# Fitting an antibody Fv to a Bradyrhizobium antidote protein

This site poses a problem of mixed chemistry. Glutamates and arginines sit side by side on short helices, among hydrophobic side chains and exposed backbone, so a charge that suits one residue may repel its neighbor. The target is a putative addiction module antidote protein from Bradyrhizobium.

Target sequence: MTKADRPVTPAQLANHLNSAFASAEPHVISQAIGKALGEFNISEMARETGLARQSIYRAFQTQTQLPNFTTVLTVLTAMGLQFKVTPKRRPSKKSNPASGLA

Starting Fv: VH: EVQLVESGGGLVKPGGSLRLSCAASGFTISDGFMHWVRQTPEKRLEWVATITRKNGRTYFPDSVKGRFTISRDNAKNSLYLQMNSLRAEDTAVYYCARDGSSGLRRSGYGMAVWGQGTTVTVSS VL: DIVMTQTPLSLSVTPGQPASISCKSSQRLGEGGFPADLNWYLQKPGQSPQLLIYYASKRLSGVPDRFSGSGSGTDFTLKISRVEAEDVGVYYCMQDDEDPFTFGGGTKVEIK

This is the structural model for those sequences.
Amino acid sequence: MTKADRPVTPAQLANHLNSAFASAEPHVISQAIGKALGEFNISEMARETGLARQSIYRAFQTQTQLPNFTTVLTVLTAMGLQFKVTPKRRPSKKSNPASGLA
Amino acid sequence: EVQLVESGGGLVKPGGSLRLSCAASGFTISDGFMHWVRQTPEKRLEWVATITRKNGRTYFPDSVKGRFTISRDNAKNSLYLQMNSLRAEDTAVYYCARDGSSGLRRSGYGMAVWGQGTTVTVSS
Amino acid sequence: DIVMTQTPLSLSVTPGQPASISCKSSQRLGEGGFPADLNWYLQKPGQSPQLLIYYASKRLSGVPDRFSGSGSGTDFTLKISRVEAEDVGVYYCMQDDEDPFTFGGGTKVEIK
Repeated sequence: MTKADRPVTPAQLANHLNSAFASAEPHVISQAIGKALGEFNISEMARETGLARQSIYRAFQTQTQLPNFTTVLTVLTAMGLQFKVTPKRRPSKKSNPASGLA
Repeated sequence: EVQLVESGGGLVKPGGSLRLSCAASGFTISDGFMHWVRQTPEKRLEWVATITRKNGRTYFPDSVKGRFTISRDNAKNSLYLQMNSLRAEDTAVYYCARDGSSGLRRSGYGMAVWGQGTTVTVSS
Repeated sequence: DIVMTQTPLSLSVTPGQPASISCKSSQRLGEGGFPADLNWYLQKPGQSPQLLIYYASKRLSGVPDRFSGSGSGTDFTLKISRVEAEDVGVYYCMQDDEDPFTFGGGTKVEIK
């Protein structure tokens, strides 16, 4: 909490993580969760999740191994987030200008 | 205003049991982490118990694990410490304290709200 | 368990003069790029502890700016730039970097 006087909002946190999930790259996702953990008290996170502090560190900060899904789910849930699965959308075709409202 | 008021301290013999209460006002007790911290006659501070937010996980140091239980009653907005198998070294002033932040955020800080304490004496 | 060692055990200060309290941990705090979860408390005579500093250097709202915290790794310091009569009491550091939470032994600050 160095420059900003306000914490990242839940919506901003979700947007940042959703961008990482859209990559479909597990290491990108794990690193994004690690960066998001910078907004959190890690000792409290460990207590809330039941994970050891070192397990959170190894899963998201420095490891070449990916965390298991239970760890990812548990940490994101403690951050106040939930998963929602949506279909991938086809790239939209360019519409004619008359239909471009809103 | 946020307040914590402990009660239930007293004199108890070794091996006995005692339940401490902490009445909270000005906030909902399940919205943050709650702690018990004790101060020995030598003025050392020792953490003795934590209960997390809504999911209610509990944590204890080895010195009291298995003997102490922390719980809360949301209807009474109160925190409890059940102490069993008491020993002379459990003699202390017991404080409840509020810690944590909204959403486990780093903008939260340490134990910013403490009660006045309640005295437990374990003596033959 | 992380042992927190405070020095000095006692400090007698002329009003208006600075005071400095050291807190050393038995292992590094704030590993893995996380800030050290190191707090400072003051217990005034007859009162419960009150939080002054969190994350080693951040003052709690309402704490006078004559209090400052610093340090990293294993070495942490609380400084009072000009000690006032209301600053008398016992100062404790505490780490919440690793279970169990542990406190320093305390430093008694008095006015001479």

All structures and binding effects here come from computed models of the complex, and none is measured. HC and LC mark the binder's heavy and light chains, and residues without either label belong to the target. Numbering runs sequentially along each chain rather than by an antibody scheme. Each round starts from the template, the best design so far.

## CDR-H3 and the helix bearing target E44, R47 and E48

Round 1 introduces HC D99G/HC R106K/LC G32A, which is predicted to leave binding about the same. The glycine removes a negative charge near E44. The lysine keeps the arginine's hydrogen bonds to the G38 and E39 backbone but loses the one to F40, and the alanine finds no lasting contact. Small gains and losses may cancel, and the template stays.

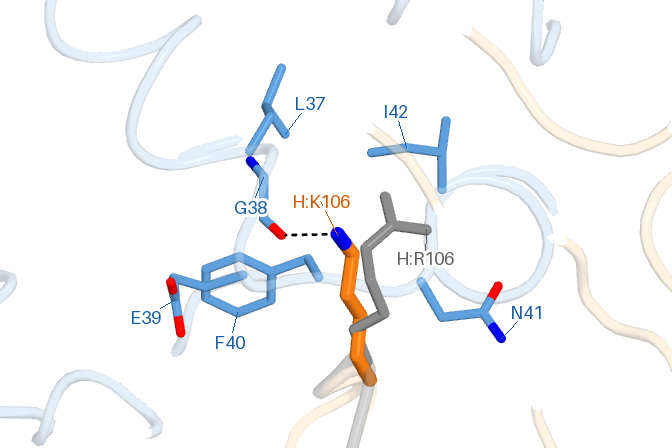
HC R106K beside target L37 through I42, with the old side chain gray, the new one orange and target residues blue. Dashes in these pictures mark polar contacts in a single prediction; the description keeps to bonds found in a majority of the models.

In round 2, the HC F33D/LC K58L variant has lower predicted affinity than the template. HC F33 normally lies across E44, R47 and E48, while LC K58 has no regular target partner. The variant cannot be placed reliably, but an aspartate between two glutamates is a plausible cause.

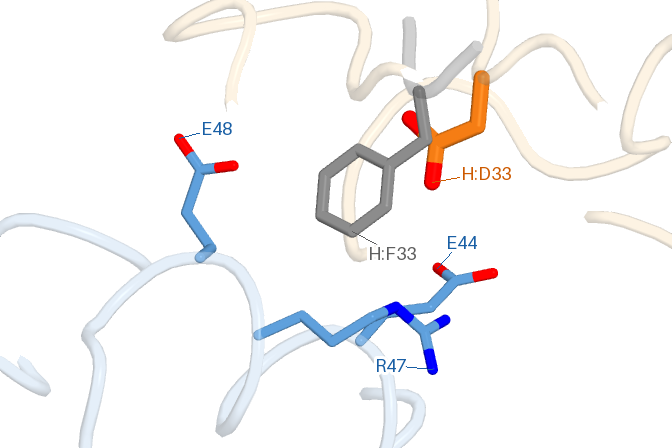
HC F33D with target E44, R47 and E48.

Round 3 makes LC F101I, and modeling suggests that the binder gains affinity. The phenylalanine rests against R47, whereas the isoleucine only grazes it, so the contacts do not explain the gain. LC F101I enters the template.

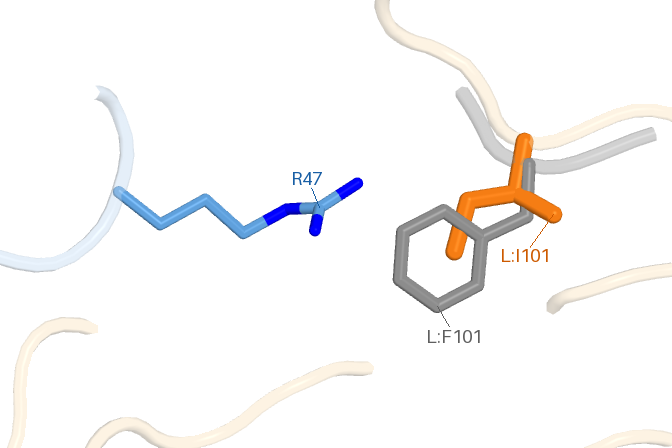
LC F101I next to target R47.

Swapping in HC L104W in round 4 is expected to leave a weaker binder. The leucine nestles among E44, M45, E48 and A78 while its backbone hydrogen bonds to that of N41. Tryptophan gives all of this up and lies against P10, L13 and G80, probably because it is too large for the leucine's niche.

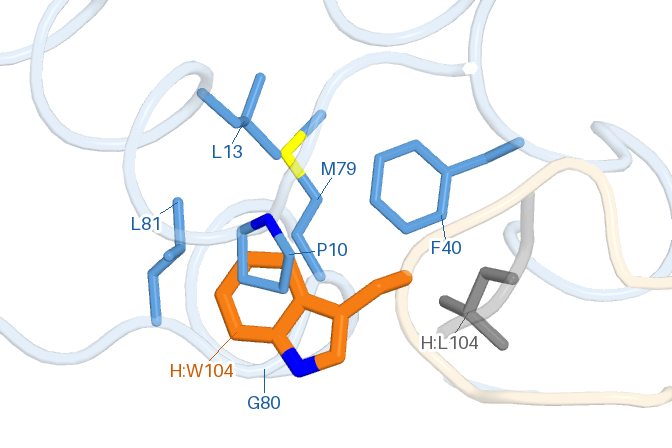
HC L104W near target P10, L13, F40 and G80, with the old binder laid onto the new pose.

## Around target R47 and R53

Round 5 introduces HC T52R/HC N55F/LC D96T, which sharply lowers computed affinity. In the template, HC T52 touches R47, HC N55 hydrogen bonds to the E48 backbone, and LC D96 forms a salt bridge with R47. No dependable pose emerges for the variant. An arginine facing R47 and the loss of polar partners could both contribute.

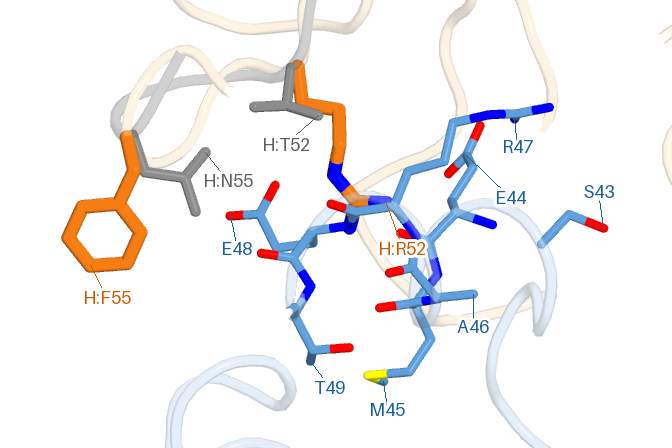
HC T52R/HC N55F along target S43 through T49, with the variant laid onto the earlier design's pose.

In round 6, HC Y109H/LC D96N is predicted to raise binding greatly. The tyrosine has no consistent contact, but the histidine sits against N41 and E44 and hydrogen bonds to both. The asparagine trades the salt bridge with R47 for a hydrogen bond and keeps its backbone bond to S43. A compact ring that can donate and accept hydrogen bonds seems well suited here, though neither substitution is tested alone. Both carry forward.

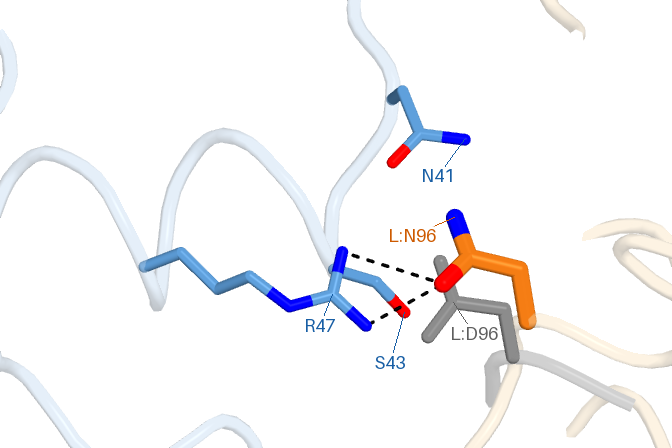
LC D96N with target N41, S43 and R47.

The round 7 variant, HC F33E/HC T52K, has far lower modeled affinity than the template. Both original residues touch R47, and HC F33 also covers E44 and E48. With no trustworthy pose, the cause is an inference: the glutamate would approach two acids, and the lysine an arginine.

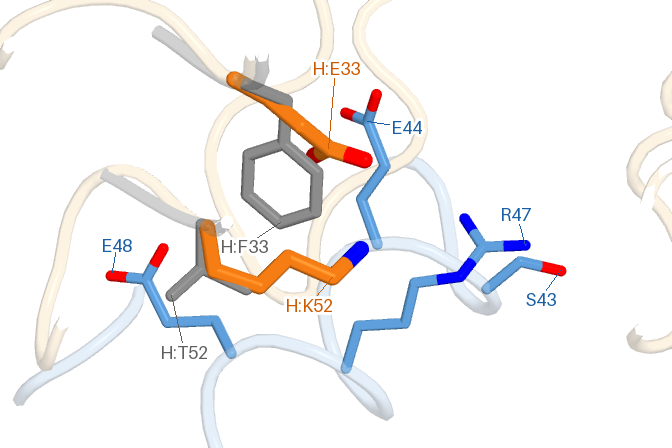
HC F33E/HC T52K near target E44, R47 and E48, with the variant laid onto the earlier design's pose.

With HC K54R/LC G32Y/LC D97E in round 8, modeling suggests a gain in affinity. The tyrosine lies against Y57, Q61 and T62, a patch that glycine hardly reaches. The glutamate keeps the backbone bonds to S43 and target R53 and, presumably through its extra length, makes a salt bridge with that arginine which the template lacks. HC position 54 stays out of regular contact. The light chain changes are the likelier contributors, and all three join the template.

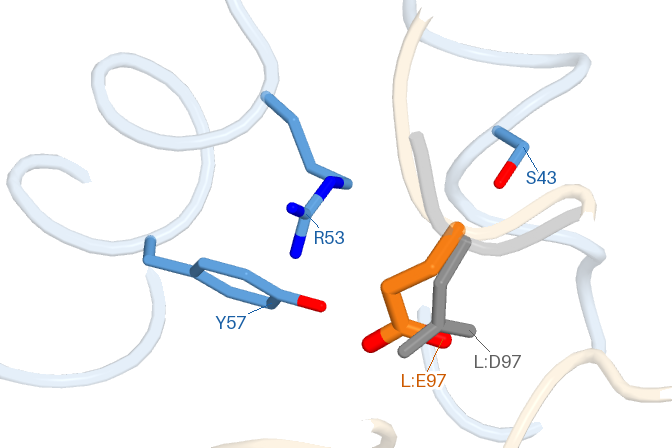
LC D97E with target S43, R53 and Y57.

## The heavy chain loops near target E48 and F40

Swapping in HC R57H/HC R106M in round 9 is expected to leave a much weaker binder. HC R57 hydrogen bonds to the backbone of E48 and T49, and HC R106 to that of G38 and F40. In the variant the pose shifts: histidine bonds to the R47 and E48 backbone, and methionine moves in among E44, M45, E48 and A78. HC R53 also loses its salt bridge with E48. The replaced arginines may help hold the loops in register.

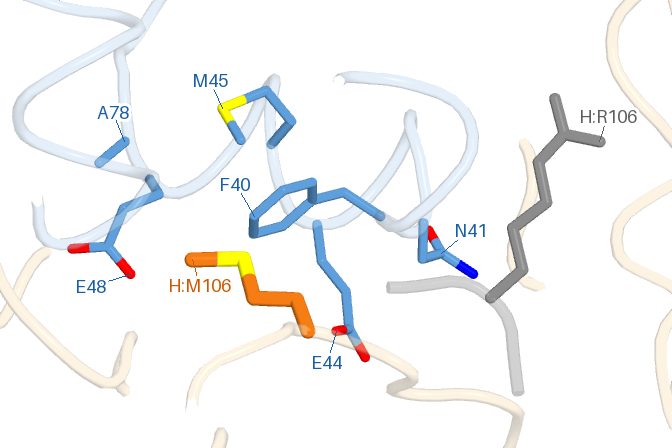
HC R106M among target F40, N41, E44, M45, E48 and A78, with the old binder laid onto the new pose.

Round 10 introduces HC R57D/LC Y32F/LC Y55F, which greatly lowers predicted affinity. Aspartate cannot donate the arginine's hydrogen bonds to the target backbone. LC F55 still touches N41 but lacks the hydroxyl that bonded to it, and LC F32 leaves Y57 and Q61, only brushing T62. The salt bridge from HC R53 to E48 goes too, so there are several possible causes.

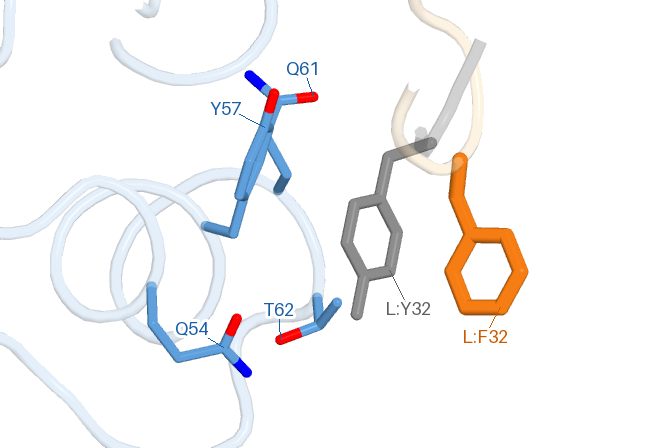
LC Y32F with target Q54, Y57, Q61 and T62.

In round 11, HC F33E/LC I101Y is predicted to lower binding. Both positions already touch R47, and now the glutamate adds a salt bridge to it and the tyrosine a hydrogen bond. However, the glutamate also sits close to E44, and HC R53 abandons E48 and A78 for E44. The new bonds apparently fail to pay for the repulsion and rearrangement.

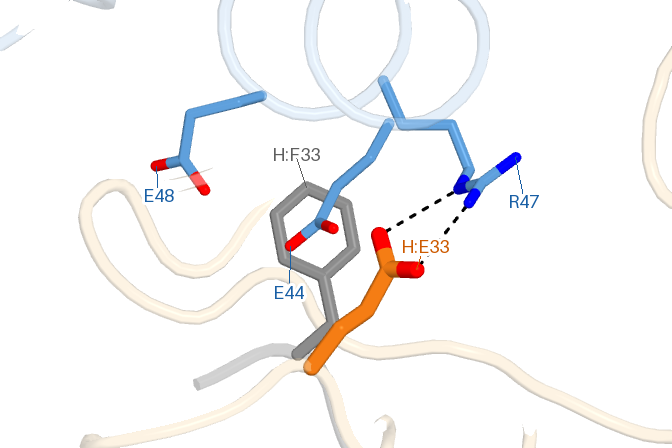
HC F33E with target E44, R47 and E48.

The round 12 variant, HC L104F, has far lower computed affinity than the template. Like tryptophan, phenylalanine leaves the leucine's niche and loses the backbone bond to N41, settling by P10, L13, F40, M79 and G80. HC F33 and HC R53 also let go of E48. The two single substitutions suggest that shape matters more here than added hydrophobic surface.

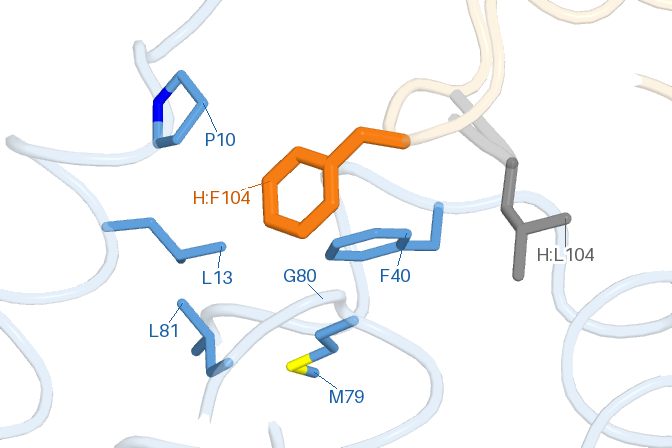
HC L104F near target P10, L13, F40, M79 and G80, with the old binder laid onto the new pose.

With HC R105Y/HC S107T/LC Y32F in round 13, modeling suggests a loss of affinity. The new tyrosine stays against F40 but lacks the arginine's salt bridge with E39 and hydrogen bond to the V8 backbone, a likely cost. The threonine adds only a glancing contact with P7, and the phenylalanine slides from Q61 and T62 toward Q54. HC R53 again loses its salt bridge with E48.

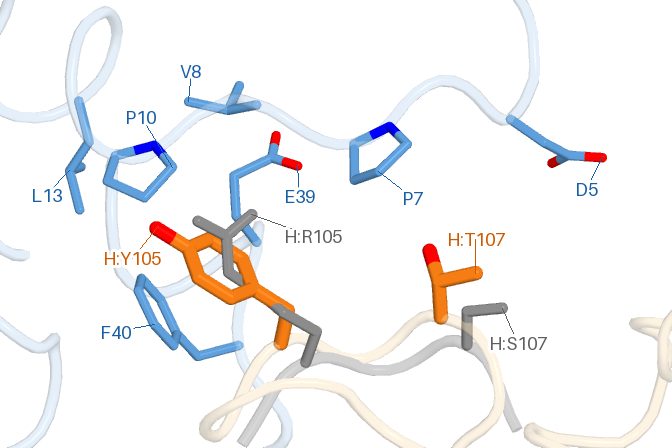
HC R105Y/HC S107T near target P7, V8, E39 and F40.

## CDR-L1 and the rim of the central helix

Swapping in HC R53L/LC Y32W in round 14 is expected to leave a far weaker binder. Tryptophan keeps the tyrosine's contacts with Y57, Q61 and T62. Leucine, however, loses the E48 salt bridge and the hydrogen bond to the A78 backbone, which makes it the likelier cause. Neighboring HC R54 picks up E48, apparently without making good the loss.

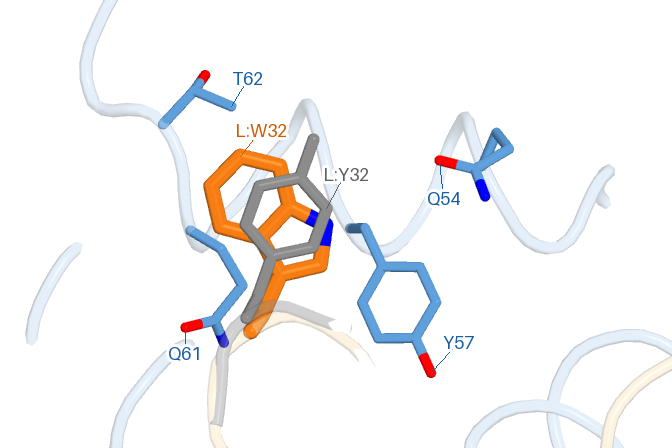
LC Y32W with target Q54, Y57, Q61 and T62.

Round 15 introduces HC T52N/HC R105L/LC Y55L, which steeply lowers modeled affinity. The variant's placement is uncertain, so only the old contacts offer clues. Leucine side chains cannot reproduce the polar bonds from HC R105 to V8 and E39, or from LC Y55 to N41. Asparagine may also fit less well than threonine against R47 and E48.

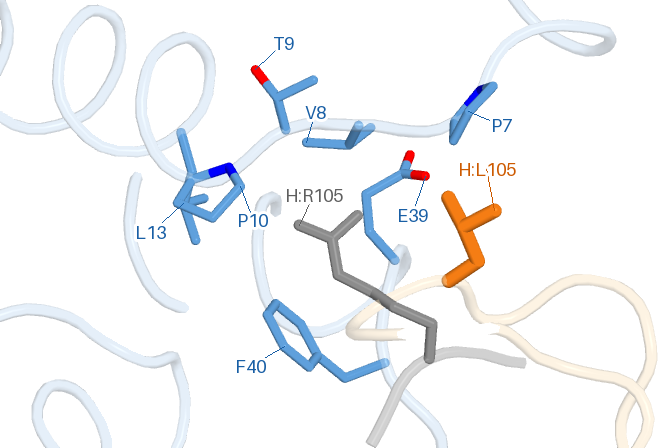
HC R105L near target V8, P10, E39 and F40.

In round 16, HC F33Y/LC Y32F is predicted to lower binding greatly. The new tyrosine hydrogen bonds to R47 but no longer covers E48, and HC R53 loses both E48 and A78. LC F32 keeps Y57 and Q61 but drops T62. Even an added hydroxyl may disturb the arrangement around E48, though the hydroxyl removed from the light chain could matter too.

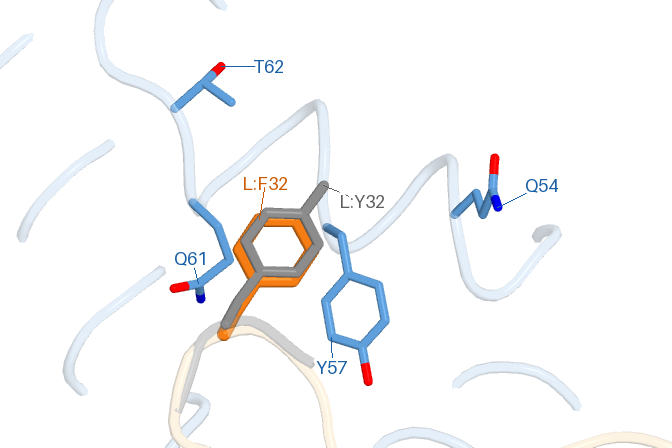
LC Y32F beside target Q54, Y57, Q61 and T62.

The round 17 variant, LC E31Y, has lower predicted affinity than the template. Both side chains lean on Y57, but only glutamate forms a salt bridge with target R53 and a hydrogen bond to Q54. Because this substitution stands alone, those polar contacts are the most direct explanation.

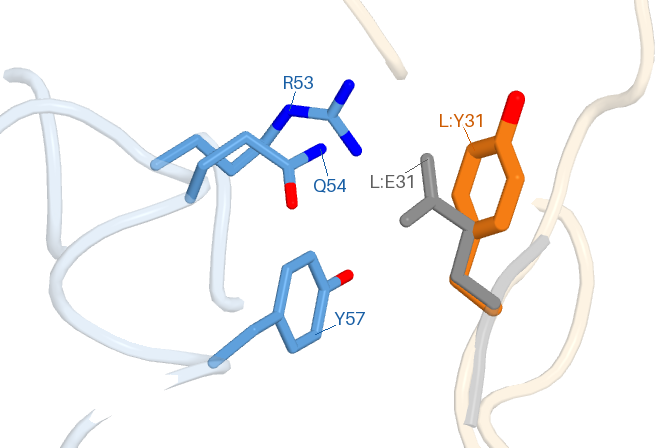
LC E31Y with target R53, Q54 and Y57.

## The whole interface

The best design is the one from round 8, carrying HC K54R/HC Y109H/LC G32Y/LC D96N/LC D97E/LC F101I. It is predicted to bind far better than the starting Fv, and its interface is modeled with confidence.

Final Fv: VH: EVQLVESGGGLVKPGGSLRLSCAASGFTISDGFMHWVRQTPEKRLEWVATITRRNGRTYFPDSVKGRFTISRDNAKNSLYLQMNSLRAEDTAVYYCARDGSSGLRRSGHGMAVWGQGTTVTVSS VL: DIVMTQTPLSLSVTPGQPASISCKSSQRLGEYGFPADLNWYLQKPGQSPQLLIYYASKRLSGVPDRFSGSGSGTDFTLKISRVEAEDVGVYYCMQNEEDPITFGGGTKVEIK

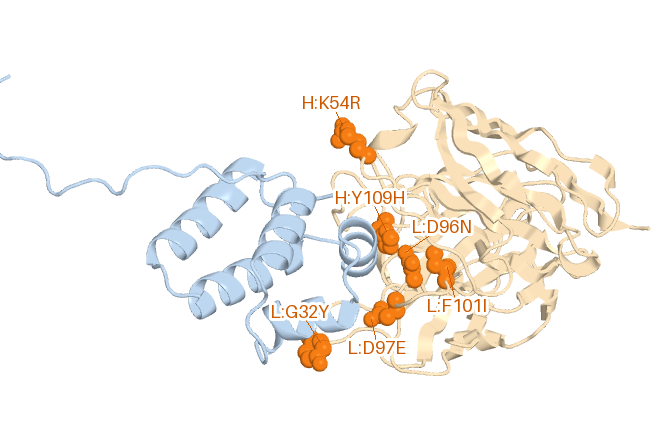
The final complex, with the target pale blue, the binder pale orange and side chains that differ from the start as orange spheres.

At the central helix, the predictions favor a plain phenyl ring at HC F33, a branched aliphatic side chain at HC L104, and a small neutral residue at HC T52. Around N41 they favor hydrogen bonding groups such as HC H109 and LC Y55. Beside R47, LC I101 is preferred to phenylalanine, with LC N96 and LC D99 supplying polar partners.

Farther out, the favored design uses HC R53, HC R57, HC R105 and HC R106 to reach target acids and exposed backbone, although lysine appears tolerable at the last of these. On the light chain side, LC E31 and LC E97 meet target R53, and LC Y32 covers the Y57 patch.

The clearest things to avoid, each tested alone, are bulky aromatics at HC position 104 and tyrosine in place of LC E31. The combined substitutions also argue against acids at HC position 33 and bases at HC position 52. Any new substitution is worth checking for its effect on the salt bridge from HC R53 to target E48, which disappears in many of the variants predicted to bind more weakly.